Biochemist: Our target is the Myb-like domain of the Saccharomyces cerevisiae RNA polymerase I termination factor: KFTPSEENALDQFIEEYMKIRGLDRRQMCERIWSTDGVIRDGFWANISKVLPYRTRSSIYKHIRRKY

The starting binder is an antibody Fv: VH: EVQLVESGGGLVQPGGSLRLSCAASGFSFFLYDMNWVRQAPGKGLEWVGEIITRFPSSTTHYAESVKGRFTISRDDSKNSLYLQMNSLKTEDTAVYYCARVSPFDFPPPPNPDYSDPWGQGTTVTVSS VL: DIVMTQTPLSLSVTPGQPASISCKSSQSLLNSEGKTKLNWVLQKPGQSPQRLIYEVSNRDSGVPDRFSGSGSGTDFTLKISRVEAEDVGVYYCMQSLKGLTFGQGTKLEIK

Where do they meet?

Structural biologist: Mostly on the target's helices, around Phe13, Glu16, Ile20, Asn46 and Lys49, and on loops carrying Asp41 and Tyr53. The heavy chain's CDR loops make most of the contact. Numbering runs sequentially along each chain. Every structure and outcome we discuss is computed, not measured.

Biochemist: If we introduce heavy P103R, should we expect the binder to improve?

Structural biologist: No, expect no meaningful change. In CDR-H3, the backbone of heavy Pro103 hydrogen-bonds to target Lys49, while arginine bonds to that lysine's backbone. Heavy Arg100 gains a salt bridge to target Glu16, but heavy Ser28 loses a hydrogen bond there, so the changes may cancel. The starting design remains the current lead.

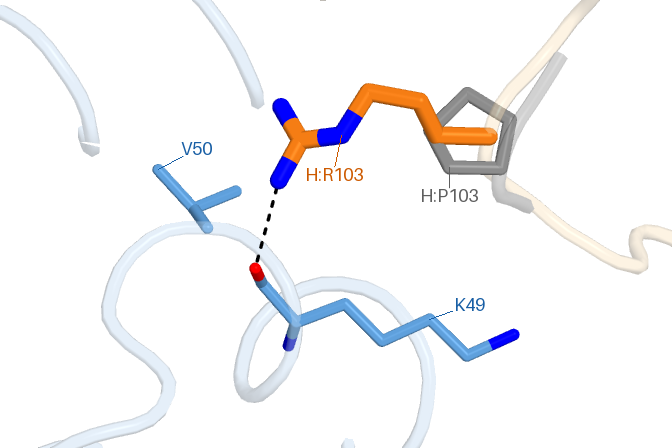
Heavy P103R near target Lys49 and Val50, with the old side chain gray, the new one orange and target residues blue. The close-ups each come from a single predicted structure, whose polar contacts are dashed; only those that persist from model to model count as bonds in the text.

Biochemist: Does heavy F106L+N111Q cost us anything in binding?

Structural biologist: Yes, predicted binding drops. In CDR-H3, heavy Phe106 lies against target Phe13, Tyr17, Ile20 and Asn46, of which leucine reaches only Tyr17 and Asn46. Heavy Gln111 also loses the asparagine's hydrogen bond to the target Lys19 backbone. Either mutation could be responsible.

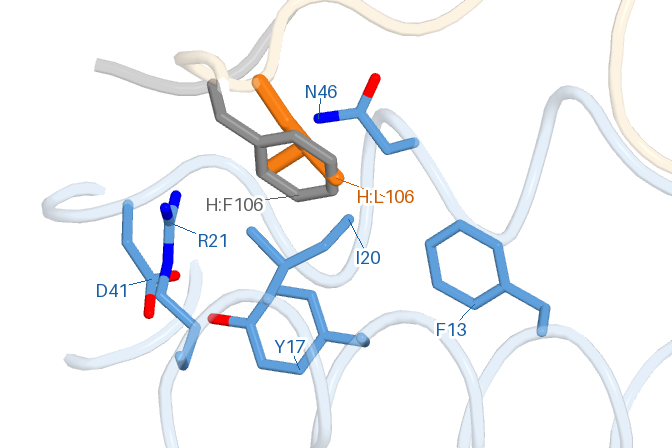
Heavy F106L with target Phe13, Tyr17, Ile20 and Asn46.

Biochemist: How would you classify heavy S28Y: enhancing, neutral or detrimental?

Structural biologist: Neutral for predicted affinity. In CDR-H1, tyrosine keeps the backbone hydrogen bond to target Glu16 but loses the one from serine's side chain. It bonds to target Glu15 instead and touches Gln12, apparently an even trade on this polar patch.

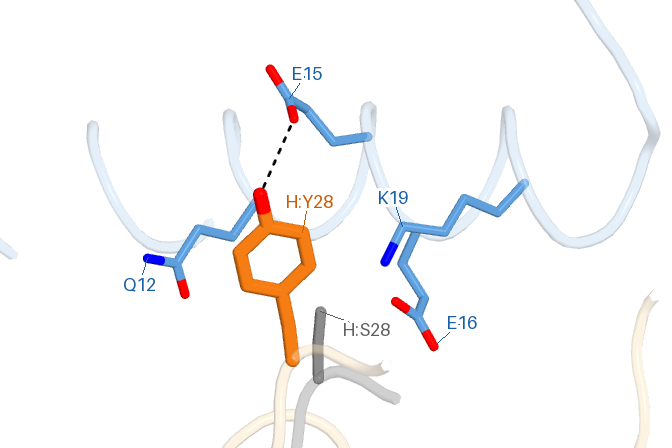
Heavy S28Y beside target Gln12, Glu15 and Glu16.

Biochemist: Does heavy F106N weaken binding?

Structural biologist: Yes, it is predicted to. Asparagine gives up the ring's packing against target Phe13, Tyr17 and Asn46, and only grazes Ile20 and Arg21. A small polar amide is probably a poor cover for this largely hydrophobic surface.

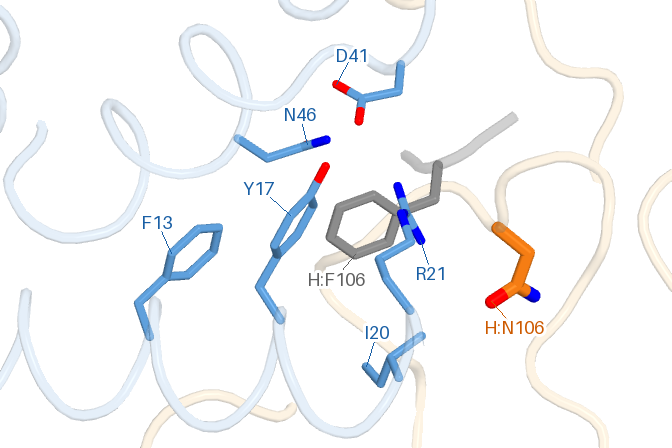
Heavy F106N with target Phe13, Tyr17, Ile20 and Arg21.

Biochemist: Should we expect an improvement from heavy F104Q?

Structural biologist: No, expect a large decline. Heavy Phe104 in CDR-H3 nestles among target Phe13, Asn46, Lys49 and Val50. With glutamine, the antibody cannot be placed reliably, so I can't describe new contacts. I infer that the ring anchors the loop.

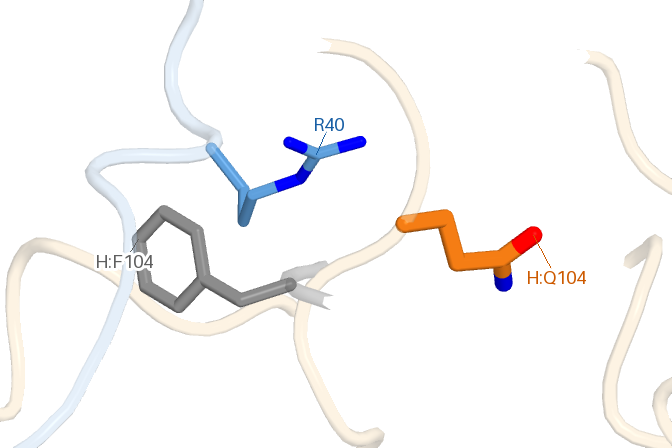
Heavy F104Q, with the old binder laid onto the new pose and target Arg40 drawn.

Biochemist: Is there a binding cost to heavy P107N?

Structural biologist: No, it gains slightly in predicted binding. Heavy Pro107 rests against target Asp41, whereas asparagine forms a backbone-to-backbone hydrogen bond with that loop residue. Proline has no amide hydrogen and restricts the backbone, so replacing it plausibly allows the pairing. This variant becomes the current lead.

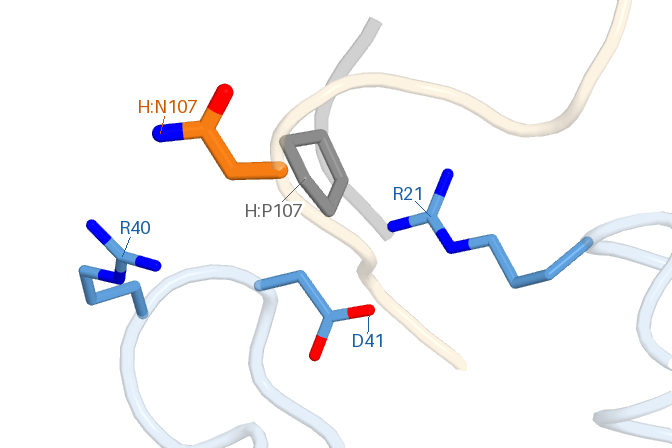
Heavy P107N near target Arg21, Arg40 and Asp41.

Biochemist: Is adding heavy P103R+P108V enhancing, neutral or detrimental?

Structural biologist: Neutral, by prediction. Heavy Arg103 retains the backbone hydrogen bond to target Lys49. Heavy Val108 exchanges proline's backbone bond to target Arg21 for packing against Arg21 and Asp41, which may compensate. Neither mutation is kept.

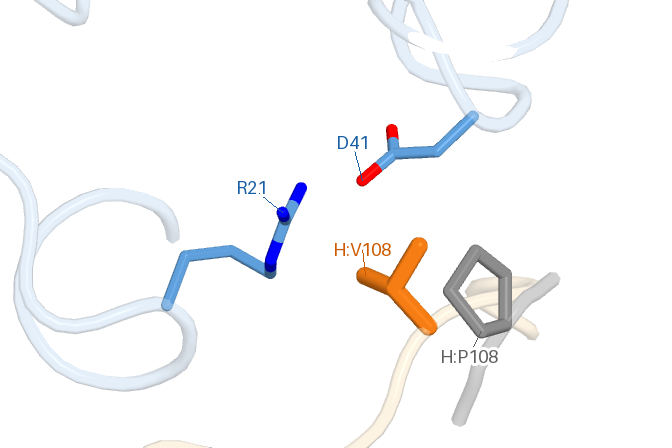
Heavy P108V with target Arg21 and Asp41.

Biochemist: Does heavy F30L weaken binding?

Structural biologist: No, it strengthens predicted binding. Leucine in CDR-H1 touches target Ala9 and Gln12, just as phenylalanine does. Around it, heavy Ser28 gains packing and a hydrogen bond with target Gln12, and heavy Phe55 gains contact with target Ala9. The smaller side chain may let its neighbours settle against the helix. F30L joins P107N in the current lead.

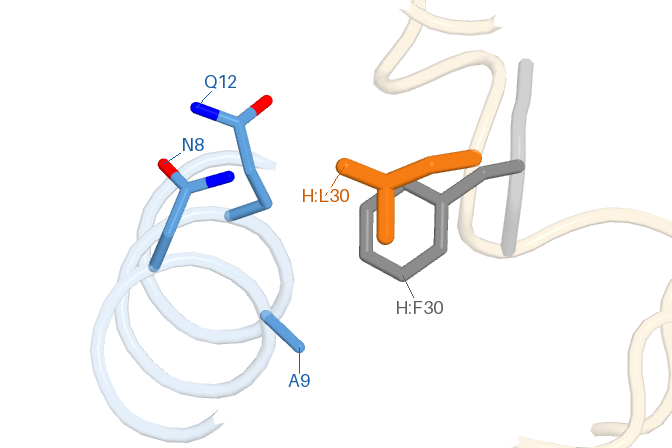
Heavy F30L beside target Asn8, Ala9 and Gln12.

Biochemist: If we introduce heavy T53P, should the binder improve?

Structural biologist: No, expect much the same binding. Neither residue at this CDR-H2 position makes lasting contact with the target. Elsewhere, heavy Pro56 picks up target Tyr53 while heavy Phe55 loses target Glu6, among other shifts that seem to balance. Threonine stays.

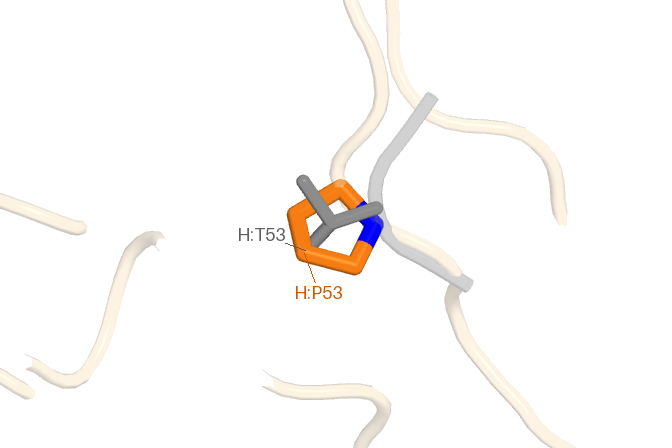
Heavy T53P, with no target residue close enough to be drawn.

Biochemist: Does heavy L30I+I52T cost us anything?

Structural biologist: No, modelled binding improves. Heavy Ile30 keeps leucine's contacts with target Ala9 and Gln12, and heavy position 52 in CDR-H2 has no stable target contact before or after. Light Glu33 gains a salt bridge to target Lys49, while packing elsewhere is both gained and lost. The contacts don't reveal which mutation matters. Both enter the current lead.

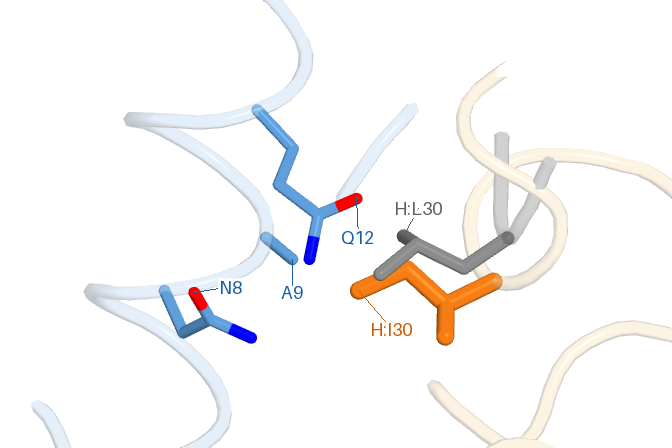
Heavy L30I beside target Asn8, Ala9 and Gln12.

Biochemist: How do you classify the effect of heavy F55E+P108Y on affinity?

Structural biologist: Strongly detrimental in the prediction. Heavy Phe55 in CDR-H2 spans target Ser5, Glu6, Ala9, Leu51 and Tyr53, but glutamate merely brushes Pro52. Heavy Tyr108 loses proline's hold on target Arg21. A negative charge probably suits the ring's partly hydrophobic, partly acidic patch badly, though I can't separate the two mutations.

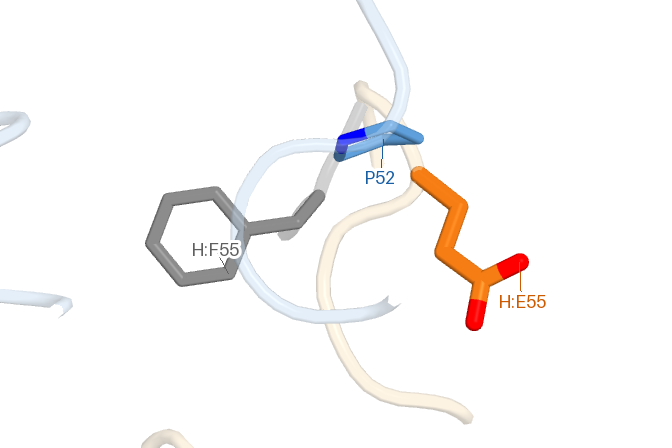
Heavy F55E, with the old binder laid onto the new pose and target Pro52 drawn.

Biochemist: Does heavy F106W weaken binding?

Structural biologist: No, predicted binding looks unaffected. Tryptophan keeps phenylalanine's contacts with target Phe13, Tyr17, Asp41 and Asn46, and extends to Gly42 and Phe43. The site seems to accept a larger aromatic ring without rewarding it, so phenylalanine stays.

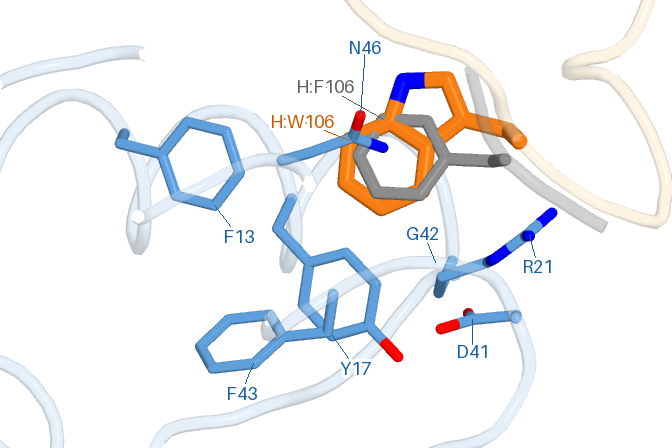
Heavy F106W among target Phe13, Tyr17, Asp41, Gly42, Phe43 and Asn46.

Biochemist: Would you expect heavy N107K to improve the binder?

Structural biologist: No, I expect little difference. Lysine makes the same backbone-to-backbone hydrogen bond with target Asp41. That fits the idea that the main chain matters more here than the side chain. The current lead keeps asparagine.

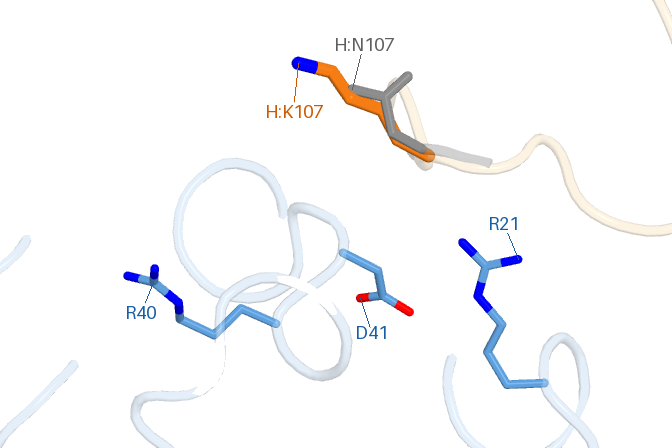
Heavy N107K near target Arg21, Arg40 and Asp41.

Biochemist: Do we lose any binding with heavy D105N?

Structural biologist: No, computed binding holds. Aspartate and asparagine both hydrogen-bond to target Asn46 through their backbone, so the charge at this CDR-H3 position appears dispensable in the current lead. The mutation isn't carried forward.

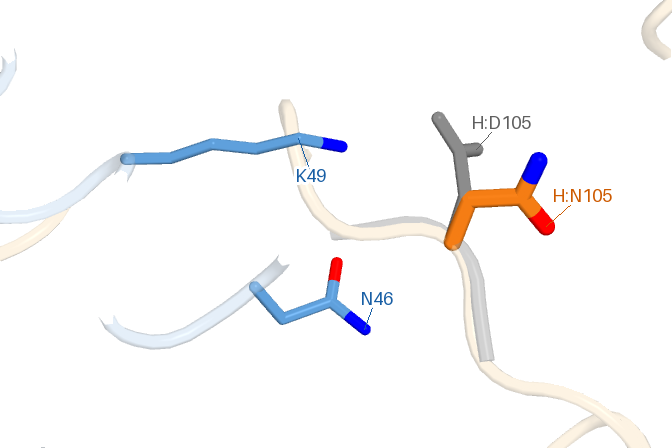
Heavy D105N with target Asn46 and Lys49.

Biochemist: Is heavy P108Q enhancing, neutral or detrimental?

Structural biologist: Detrimental to predicted affinity. Glutamine keeps the backbone hydrogen bond to target Arg21 and adds bonding and packing with Asp41, but loses proline's packing against Arg21. Heavy Phe104 and Pro110 also let go of target Lys49 and Ile20, respectively. Since valine is tolerated here alongside P103R, a compact nonpolar side chain against target Arg21 may be what counts.

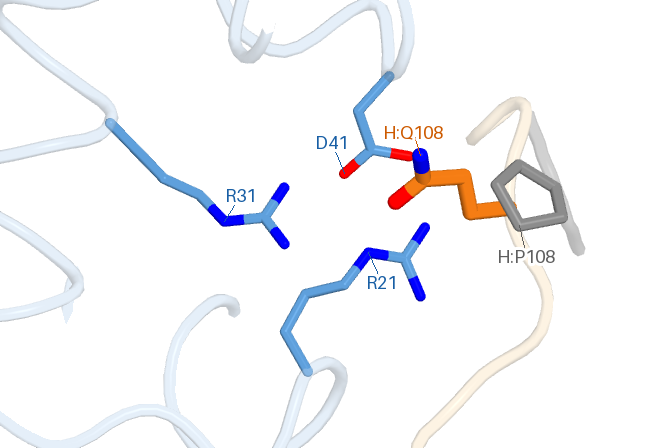
Heavy P108Q near target Arg21, Arg31 and Asp41.

Biochemist: Does heavy P110N weaken binding?

Structural biologist: No, it looks unchanged in the prediction. This CDR-H3 position shifts its packing from target Ile20 to Arg21. Heavy Asn107 loses its bond to target Asp41, perhaps offset by heavy Phe106 reaching target Ile20 and heavy Asn111 bonding to the target Lys19 backbone. Proline stays.

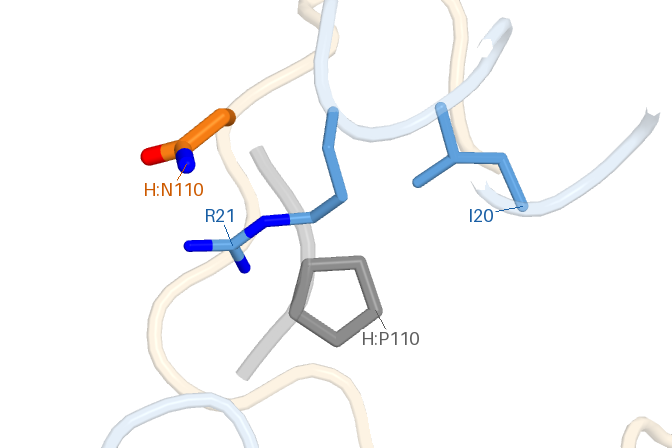
Heavy P110N near target Ile20 and Arg21, with the old binder laid onto the new pose.

Biochemist: If we go back to leucine with heavy I30L, should we expect improvement?

Structural biologist: No, expect no real change. Both isomers sit against target Ala9 and Gln12, and isoleucine stays. Their equivalence suggests that heavy I52T supplies the gain in L30I+I52T, presumably indirectly, since heavy Thr52 has no persistent contact to explain it.

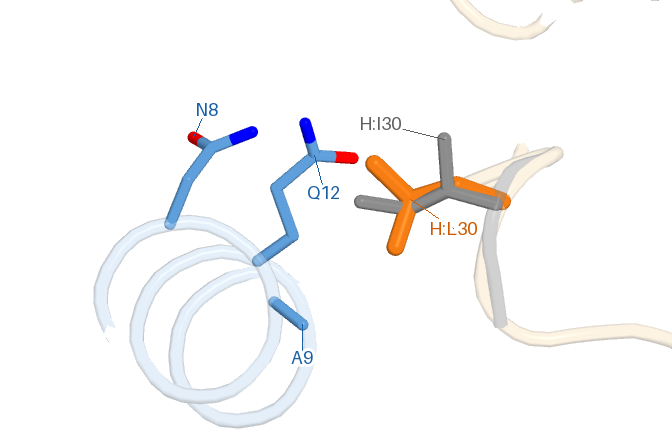
Heavy I30L beside target Asn8, Ala9 and Gln12.

Biochemist: Does heavy F106N cost us anything in the current lead?

Structural biologist: Yes, predicted binding falls here too. Contacts with target Phe13, Tyr17, Asp41 and Asn46 give way to a glancing touch on Arg21, and heavy Asn107 moves its backbone bond from target Asp41 to Gly42. The improvements elsewhere apparently don't make the ring dispensable.

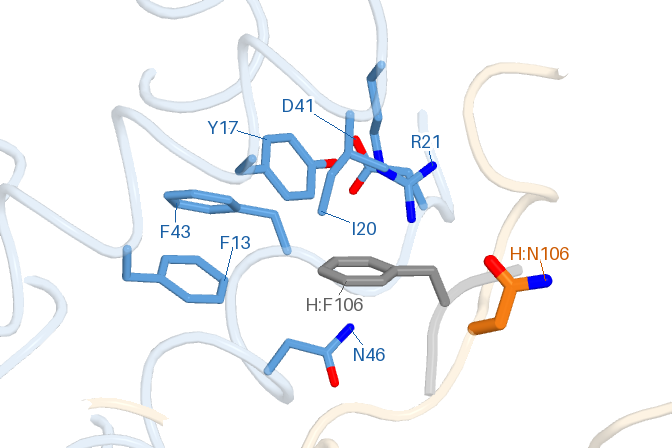
Heavy F106N with target Phe13, Tyr17, Arg21, Asp41 and Asn46.

Biochemist: How would you classify heavy L31T?

Structural biologist: As severely detrimental to modelled affinity. Heavy Leu31 in CDR-H1 fits against target Ala9, Phe13 and Val50, whereas threonine scarcely reaches Gln12 and Phe13. Heavy Ile30 also loses target Ala9, and heavy Pro103 its bond to target Lys49. Threonine is probably too short and polar to fill this hydrophobic spot.

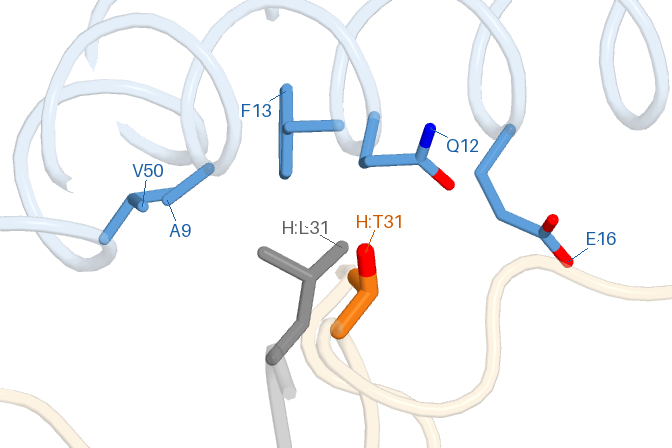
Heavy L31T with target Ala9, Gln12, Phe13 and Val50.

Biochemist: Which design comes out best overall?

Structural biologist: The one carrying heavy F30I+I52T+P107N. It is predicted to bind far better than the start, and its interface is modelled with confidence: VH: EVQLVESGGGLVQPGGSLRLSCAASGFSFILYDMNWVRQAPGKGLEWVGEITTRFPSSTTHYAESVKGRFTISRDDSKNSLYLQMNSLKTEDTAVYYCARVSPFDFNPPPNPDYSDPWGQGTTVTVSS VL: DIVMTQTPLSLSVTPGQPASISCKSSQSLLNSEGKTKLNWVLQKPGQSPQRLIYEVSNRDSGVPDRFSGSGSGTDFTLKISRVEAEDVGVYYCMQSLKGLTFGQGTKLEIK

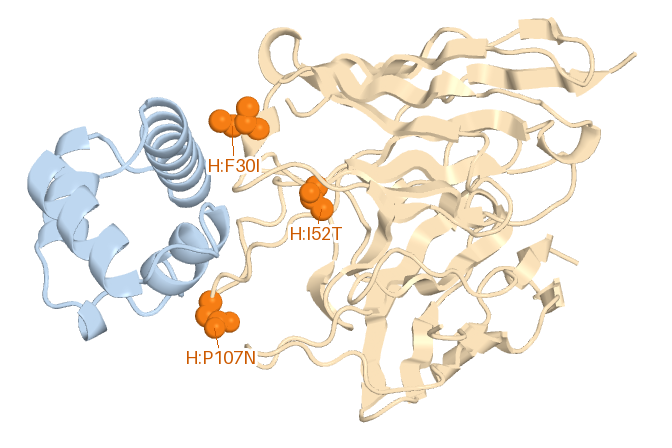
The whole final complex, with the target pale blue, the binder pale orange and side chains that differ from the start as orange spheres.

Biochemist: So what does this target want from a binder?

Structural biologist: The predictions favor hydrophobic cover around target Phe13: leucine at heavy 31, phenylalanine at heavy 104, and phenylalanine or tryptophan at heavy 106. They also favor keeping heavy Phe55 against target Leu51 and Tyr53, although that evidence comes from a double mutation.

Around this core, they favor leucine or isoleucine over phenylalanine at heavy 30, probably threonine at heavy 52, a backbone at heavy 107 that can pair with target Asp41, and a compact nonpolar residue such as proline at heavy 108. Heavy positions 28, 53, 103, 105 and 110 tolerate the replacements tried without benefit.

Avoid polar replacements at heavy 31, 104 and 106, and glutamine at heavy 108. Don't assume that a larger side chain helps because it touches more of the target: heavy Tyr28 and Trp106 both reach further with no predicted gain.